# Interface edits in a minibinder against a PemK/MazF family toxin

The starting design, a 94-residue helical minibinder, covered a largely hydrophobic helical surface near the C-terminus of its target, a bacterial PemK/MazF family toxin from a type II toxin-antitoxin system. All structures were predictions, and every effect on binding was computed from them rather than measured.

Target sequence: MPIPKRGEIWLADLGFAAKTRPVLILNTPFSDSDYALYTVVPHTTSTRNSAFMVTLSVTGLKPGSFNIQGLTAVSPTVFIRKLGKLQPNQMELIEISVKKMAWVPVIFCVIRNSI

Starting binder sequence: SELMRYAKRFKKALDKGDEKMAKLRAKIQAIIESGDLSEDALEEIESLQNQIQEIEDAQINTAVALIDYLEAGGNDEALFNAFKKAVKALEALN

Modelled complex:
Amino acid sequence: MPIPKRGEIWLADLGFAAKTRPVLILNTPFSDSDYALYTVVPHTTSTRNSAFMVTLSVTGLKPGSFNIQGLTAVSPTVFIRKLGKLQPNQMELIEISVKKMAWVPVIFCVIRNSI
Amino acid sequence: SELMRYAKRFKKALDKGDEKMAKLRAKIQAIIESGDLSEDALEEIESLQNQIQEIEDAQINTAVALIDYLEAGGNDEALFNAFKKAVKALEALN
């Protein structure tokens, strides 16, 4: 079974009301001592005006956005098939939004309080 | 070290930017409290909001440049130069 890799887009069964939808693989490779969990960002056609939705045109996907706030961990059993892969410049936009959501406030705290 | 000098410049620029944004927000609040709904007042509010956004974006960009440098191991010359440039751009808004 192919192993999902960072930057790939896979069709995934997220269960219940989230149903089957495309997800972007965000994690780096993990070792046998780590949990076998993939960090993913879901794609939605229900785009809203949000700082944490990244609208990208991706071959083979319906028009829509990656919902950074929907970032979640899933088991490898949810992946159905690979749909494609983001280009490096598209992945960069995703990574900036994740950093903005998670790490920029930490850097501000360190700079303001420790320097 | 040069990294510490630029981290201190970044801190000073953050403090000055925070102060400037507080003054800009106070001007917006004063217009709102005056009840002035003229086209000129609304344009002034928009202009003040744009200035705030410009400062915030520069602060975020500088933090991202620092994260990139540290993630690459803290010795990549091109990434450090990008961080220095971002700090200078932030300082220029103050």

The binder's first helix lay against target Phe108, Ile111, Arg112 and the terminal Ile115. Its second helix covered target Trp103, Val104, Ile107, Phe108 and Ile111 and formed salt bridges with target Lys99. Each candidate was made from, and compared with, the best design up to that point, called the working design.

## F10Y and D18T

The first candidate combined F10Y and D18T and gave a predicted loss. Binder Phe10 had rested against target Phe108 and Ile111, while binder Asp18 formed a salt bridge with target Arg112. The edits added a hydroxyl at a nonpolar contact and removed the bridging charge. No reliable binding pose emerged, and this candidate could not separate the two effects.

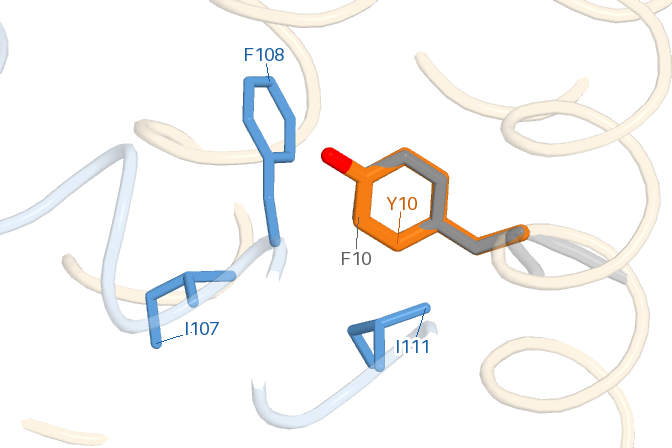
F10Y overlaid on the earlier pose near target Ile107, Phe108 and Ile111, with the old side chain gray, the new one orange and target residues blue. Throughout, dashed lines are the polar contacts of just the one model drawn; the discussion ignores those that don't recur across predictions.

## D18E and L66K

Together, D18E and L66K were disfavored by the calculation. Glutamate kept the charge that binder Asp18 had offered target Arg112, on a longer side chain. Lysine put a charge where binder Leu66 had met the nonpolar target Ile111, a plausible cost. The complex was too uncertain to show new contacts, and neither edit was kept.

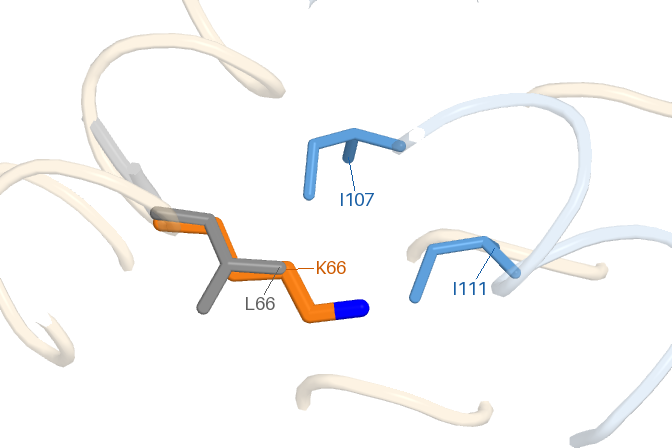
L66K superimposed on the earlier pose, with target Ile107 and Ile111.

## A7L

Predicted affinity increased with A7L. Both alanine and leucine at this first-helix position contacted target Ile115, but the larger leucine probably covered more of its nonpolar surface. Nearby, binder Lys11 exchanged its packing against target Arg112 for a hydrogen bond to that residue's backbone. The candidate became the working design.

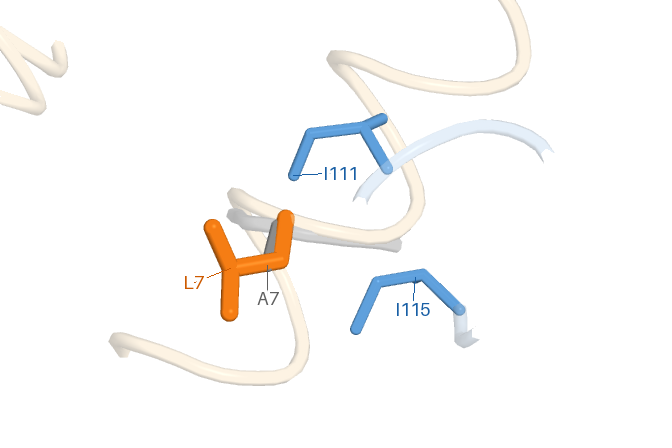
A7L beside target Ile111 and Ile115.

## K11W and V64L

Introducing K11W with V64L produced a large predicted loss. Binder Lys11 had lain along target Ile111 and Ile115 while hydrogen bonding to the backbone of target Arg112, a dual role that a rigid indole may be unable to fill. Binder Val64, in the second helix, had only grazed target Val104. The candidate could not be placed reliably, and either enlargement may have contributed.

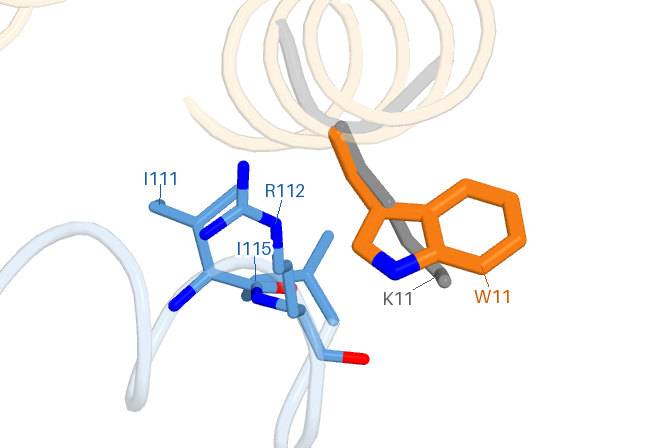
K11W overlaid on the earlier pose, with target Ile111, Arg112 and Ile115.

## L7M and D18Q

The predicted effect of L7M plus D18Q was negative. Methionine replaced the branched binder Leu7 against target Ile115 with a more flexible chain, and glutamine removed the charge pairing binder Asp18 with target Arg112. Without a dependable pose, the loss could not be traced to either site.

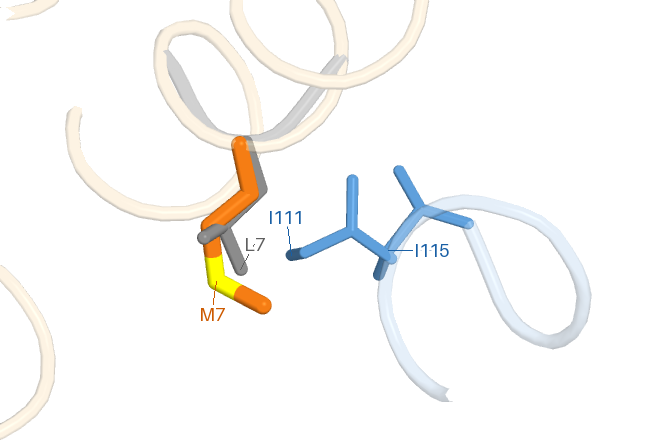
L7M superimposed on the earlier pose near target Ile111 and Ile115.

## L14F and E71Q

A candidate carrying L14F and E71Q scored far below the working design in the calculation. Binder Leu14 had fitted against target Phe108 and Ile111, and binder Glu71 had formed a salt bridge with target Lys99. The ring may have crowded the first site, while the neutral amide could not sustain a salt bridge at the second. The binder's placement became uncertain.

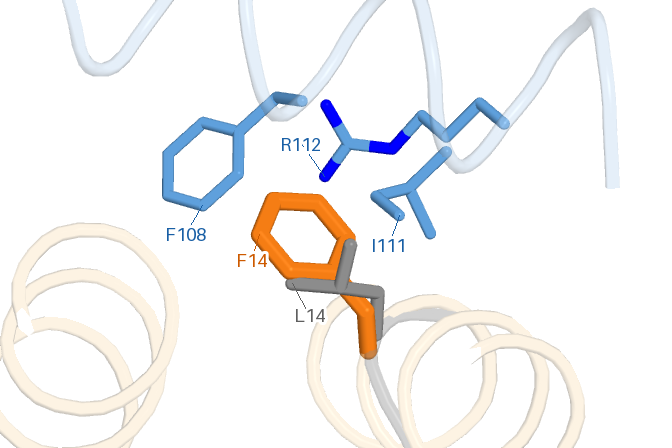
L14F overlaid on the earlier pose, with target Phe108, Ile111 and Arg112.

## I60L

I60L left predicted affinity essentially unchanged. Binder Ile60, in the second helix, had made only marginal contact with target Val104 and Phe108. Leucine settled against target Val104 and reached Phe52 in a target loop, but these nonpolar contacts brought no net advantage, and the edit was not adopted.

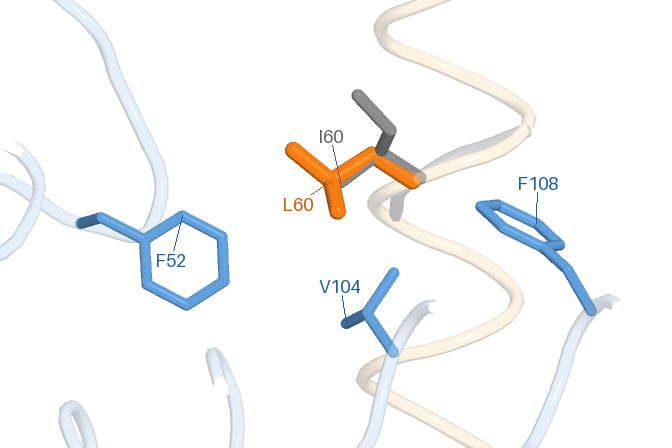
I60L near target Phe52, Val104 and Phe108, with the old binder laid onto the new pose.

## D15E

The predicted effect of D15E was neutral. Binder Asp15 had only brushed target Arg112, and the longer glutamate made no persistent contact with the target. The hydrogen bond from binder Lys11 moved from the backbone of target Arg112 to that of Ile115, apparently an even exchange. Asp15 was retained.

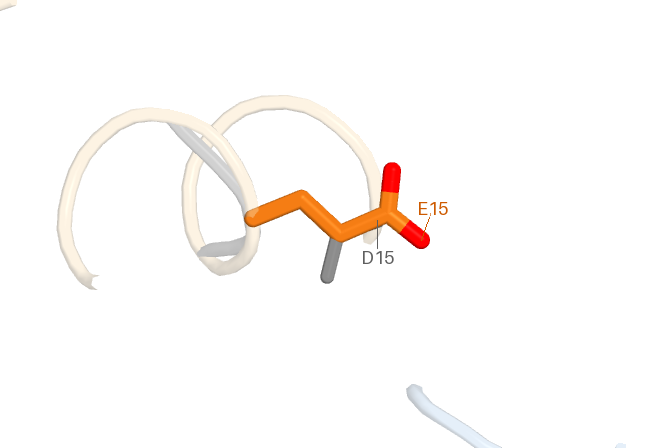
D15E, with the old binder laid onto the new pose and no target residue close enough to draw.

## D18T

On its own, D18T scored about level with the working design in the calculation. The salt bridge from binder Asp18 to target Arg112 became a hydrogen bond from threonine, and binder Lys11 again switched to the backbone of target Ile115. A charge therefore seemed dispensable here. This pointed toward F10Y as the source of the first candidate's predicted loss, although that candidate had also lacked Leu7. D18T was not kept.

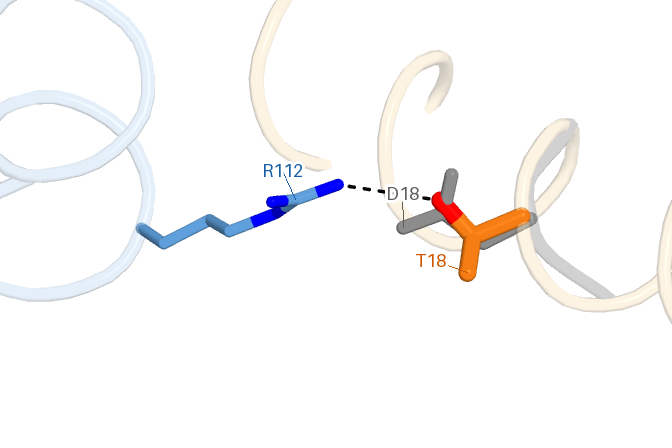
D18T beside target Arg112, with the old binder laid onto the new pose.

## L7K and L14F

The pairing of L7K with L14F was strongly disfavored by the calculation. It placed a charge where binder Leu7 had covered target Ile115, and an aromatic ring where binder Leu14 had met target Phe108 and Ile111. No trustworthy pose was obtained. Both candidates containing L14F had now shown large predicted losses, though each carried a second edit.

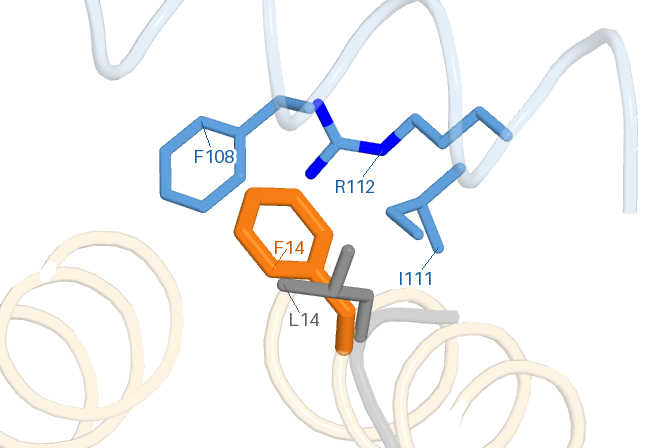
L14F superimposed on the earlier pose near target Phe108, Ile111 and Arg112.

## L14Y

A large predicted loss followed from L14Y alone. Replacing binder Leu14 against target Phe108 and Ile111 was enough to leave the binder without a well-defined placement. Taken with the two phenylalanine candidates, this suggested that the site suited a compact aliphatic side chain, and that ring size or shape mattered more than the tyrosine hydroxyl.

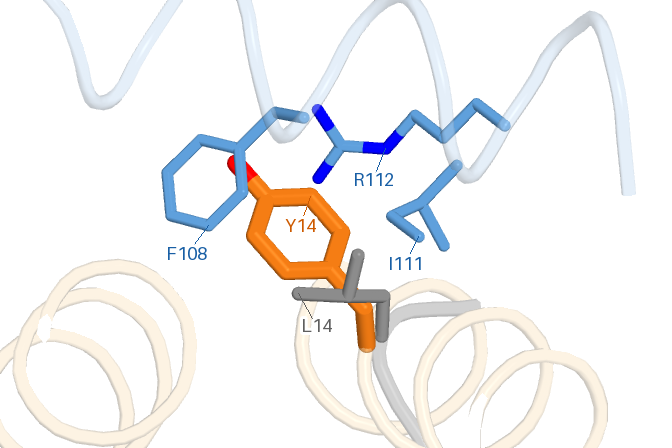
L14Y overlaid on the earlier pose, with target Phe108, Ile111 and Arg112.

## K16D and I60N

The combination of K16D and I60N gave a large predicted gain. Binder position 16 had no lasting target contact as either lysine or aspartate. At binder position 60, asparagine lay against target Phe52, where isoleucine had only skimmed target Val104 and Phe108. Binder Gln53 gained contact with target Arg48, and binder Lys11 added packing against target Arg112 and a hydrogen bond to the backbone of target Ile115.

A small polar residue may have helped the second helix settle against the target loop. Contact with target Phe52 alone did not explain the result, since leucine had also made it without benefit. The charge reversal at binder position 16 may have acted indirectly, and neither edit was tested alone. Both were carried into the new working design.

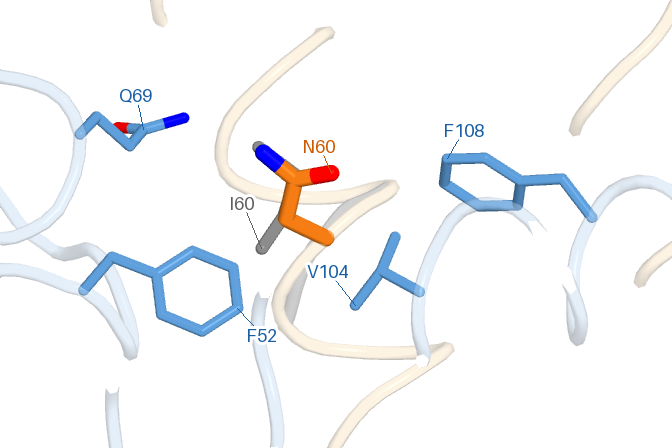
I60N among target Phe52, Gln69, Val104 and Phe108, with the old binder laid onto the new pose.

## I67L

I67L was neither favored nor disfavored by the calculation. Binder Ile67 had contacted target Trp103 and Ile107, whereas leucine leaned against target Lys100, and binder Leu66 gained contact with target Ile111. The isomer appeared to redistribute the packing without improving it, so Ile67 stayed.

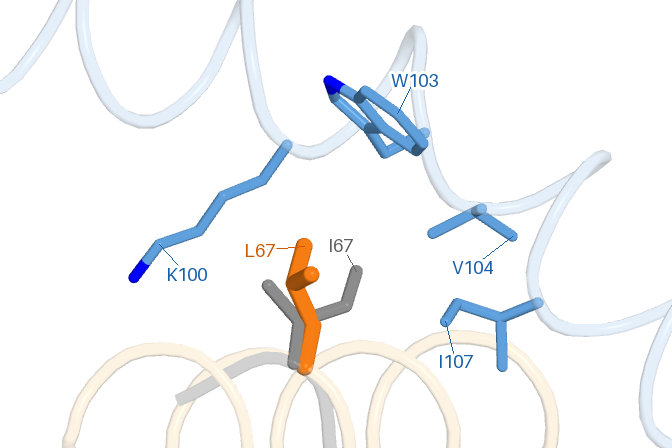
I67L near target Lys100, Trp103, Val104 and Ile107.

## I52V

With I52V, predicted affinity held steady. This position in the binder's second helix made no regular contact with the target before or after the edit, so removing a methyl group had little interface to disturb. The working design was unchanged.

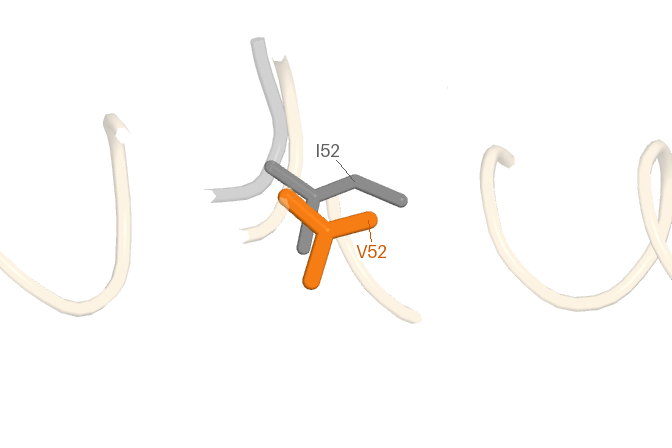
I52V, with no target residue near enough to be shown.

## L37V and K88R

L37V and K88R together gave no clear predicted gain or loss. Binder Leu37 sat in a loop and binder Lys88 in the third helix, and neither they nor their chemically similar replacements engaged the target consistently. Neither edit was carried forward.

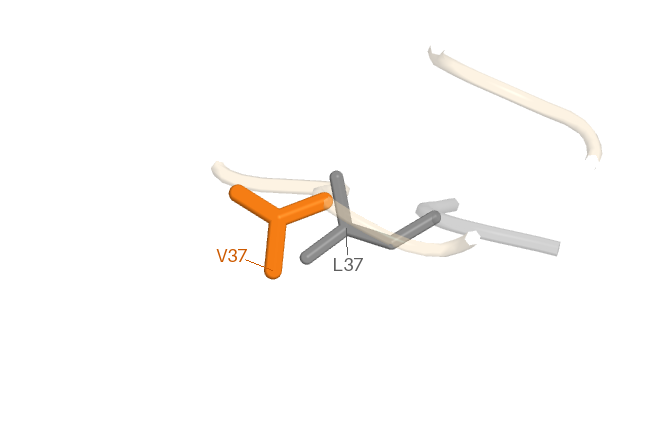
L37V, with no target residue within drawing distance.

## K8Y

The calculation placed K8Y on a par with the working design. Tyrosine at binder position 8 contacted target Ile115, as lysine had, while binder Met4 lost its contact with the same residue. The ring may simply have traded one contact for another, and Lys8 was retained.

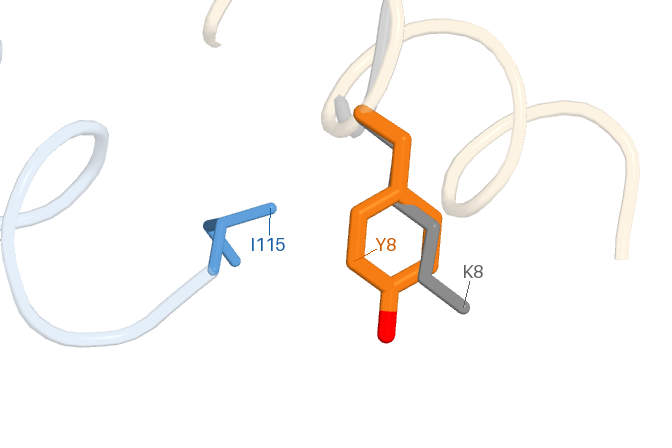
K8Y beside target Ile115.

## E39A

E39A had no appreciable predicted effect. Neither glutamate nor alanine at this position in the binder's second helix held a contact with the target, consistent with its charge contributing little to the interface. The edit was not adopted.

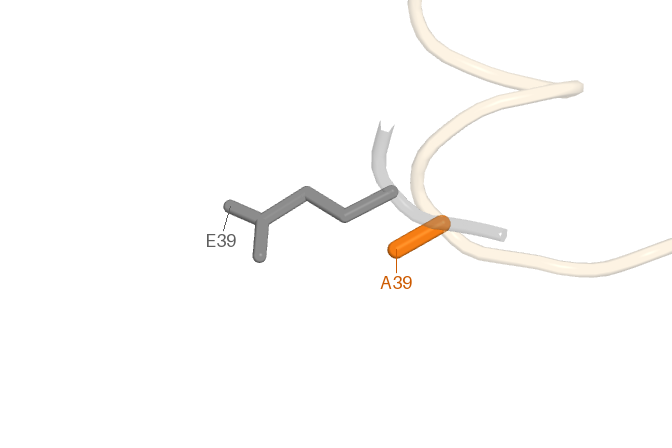
E39A, with no target residue close enough to appear.

## Final design and interface requirements

The best design overall carried A7L, K16D and I60N. It had a confidently predicted interface and scored far above the starting design in the calculation.

Final binder sequence: SELMRYLKRFKKALDDGDEKMAKLRAKIQAIIESGDLSEDALEEIESLQNQIQEIEDAQNNTAVALIDYLEAGGNDEALFNAFKKAVKALEALN

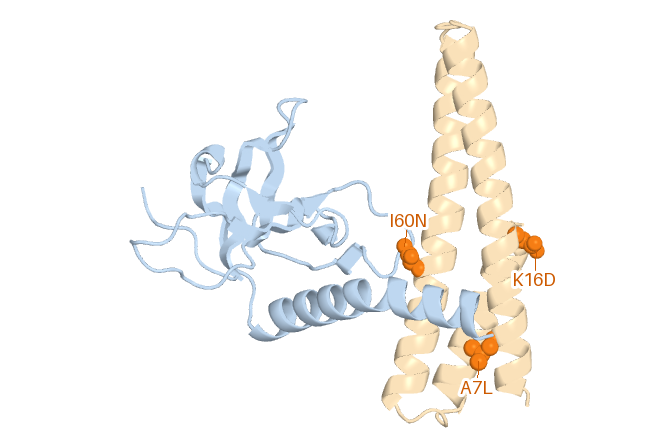
The final complex, with the target pale blue, the binder pale orange and side chains that differ from the start shown as orange spheres.

The predictions favored nonpolar coverage of the target's C-terminal helical surface. Binder Phe10 and Leu14 met target Phe108 and Ile111, binder Ala63 sat against target Val104, Ile107 and Phe108, and binder Ile67 covered target Trp103 and Ile107. At target Ile115, also flanked by binder Met4 and Lys8, leucine was preferred to alanine at binder position 7. Binder Lys11 supplied both a long chain for packing and a hydrogen bond to the target backbone.

The favored design also engaged the target loop from Arg48 to Phe52, largely through polar side chains. Binder Gln53 contacted target Arg48, binder Asp57 formed a salt bridge with it, and binder Asn61 hydrogen bonded to the backbone of target Asn49 and Ala51. Binder Asn60, introduced alongside Asp16, joined Val64 against target Phe52. Binder Asp18 and Asp68 paired with target Arg112 and Lys100, respectively, although a hydrogen-bonding threonine had served about as well at position 18.

The predictions argued most clearly against an aromatic ring at binder position 14. Tyrosine at binder position 10, tryptophan at 11 and lysine at 7 or 66 also warranted caution, but were seen only in paired edits. Conservative changes away from the interface offered no predicted benefit.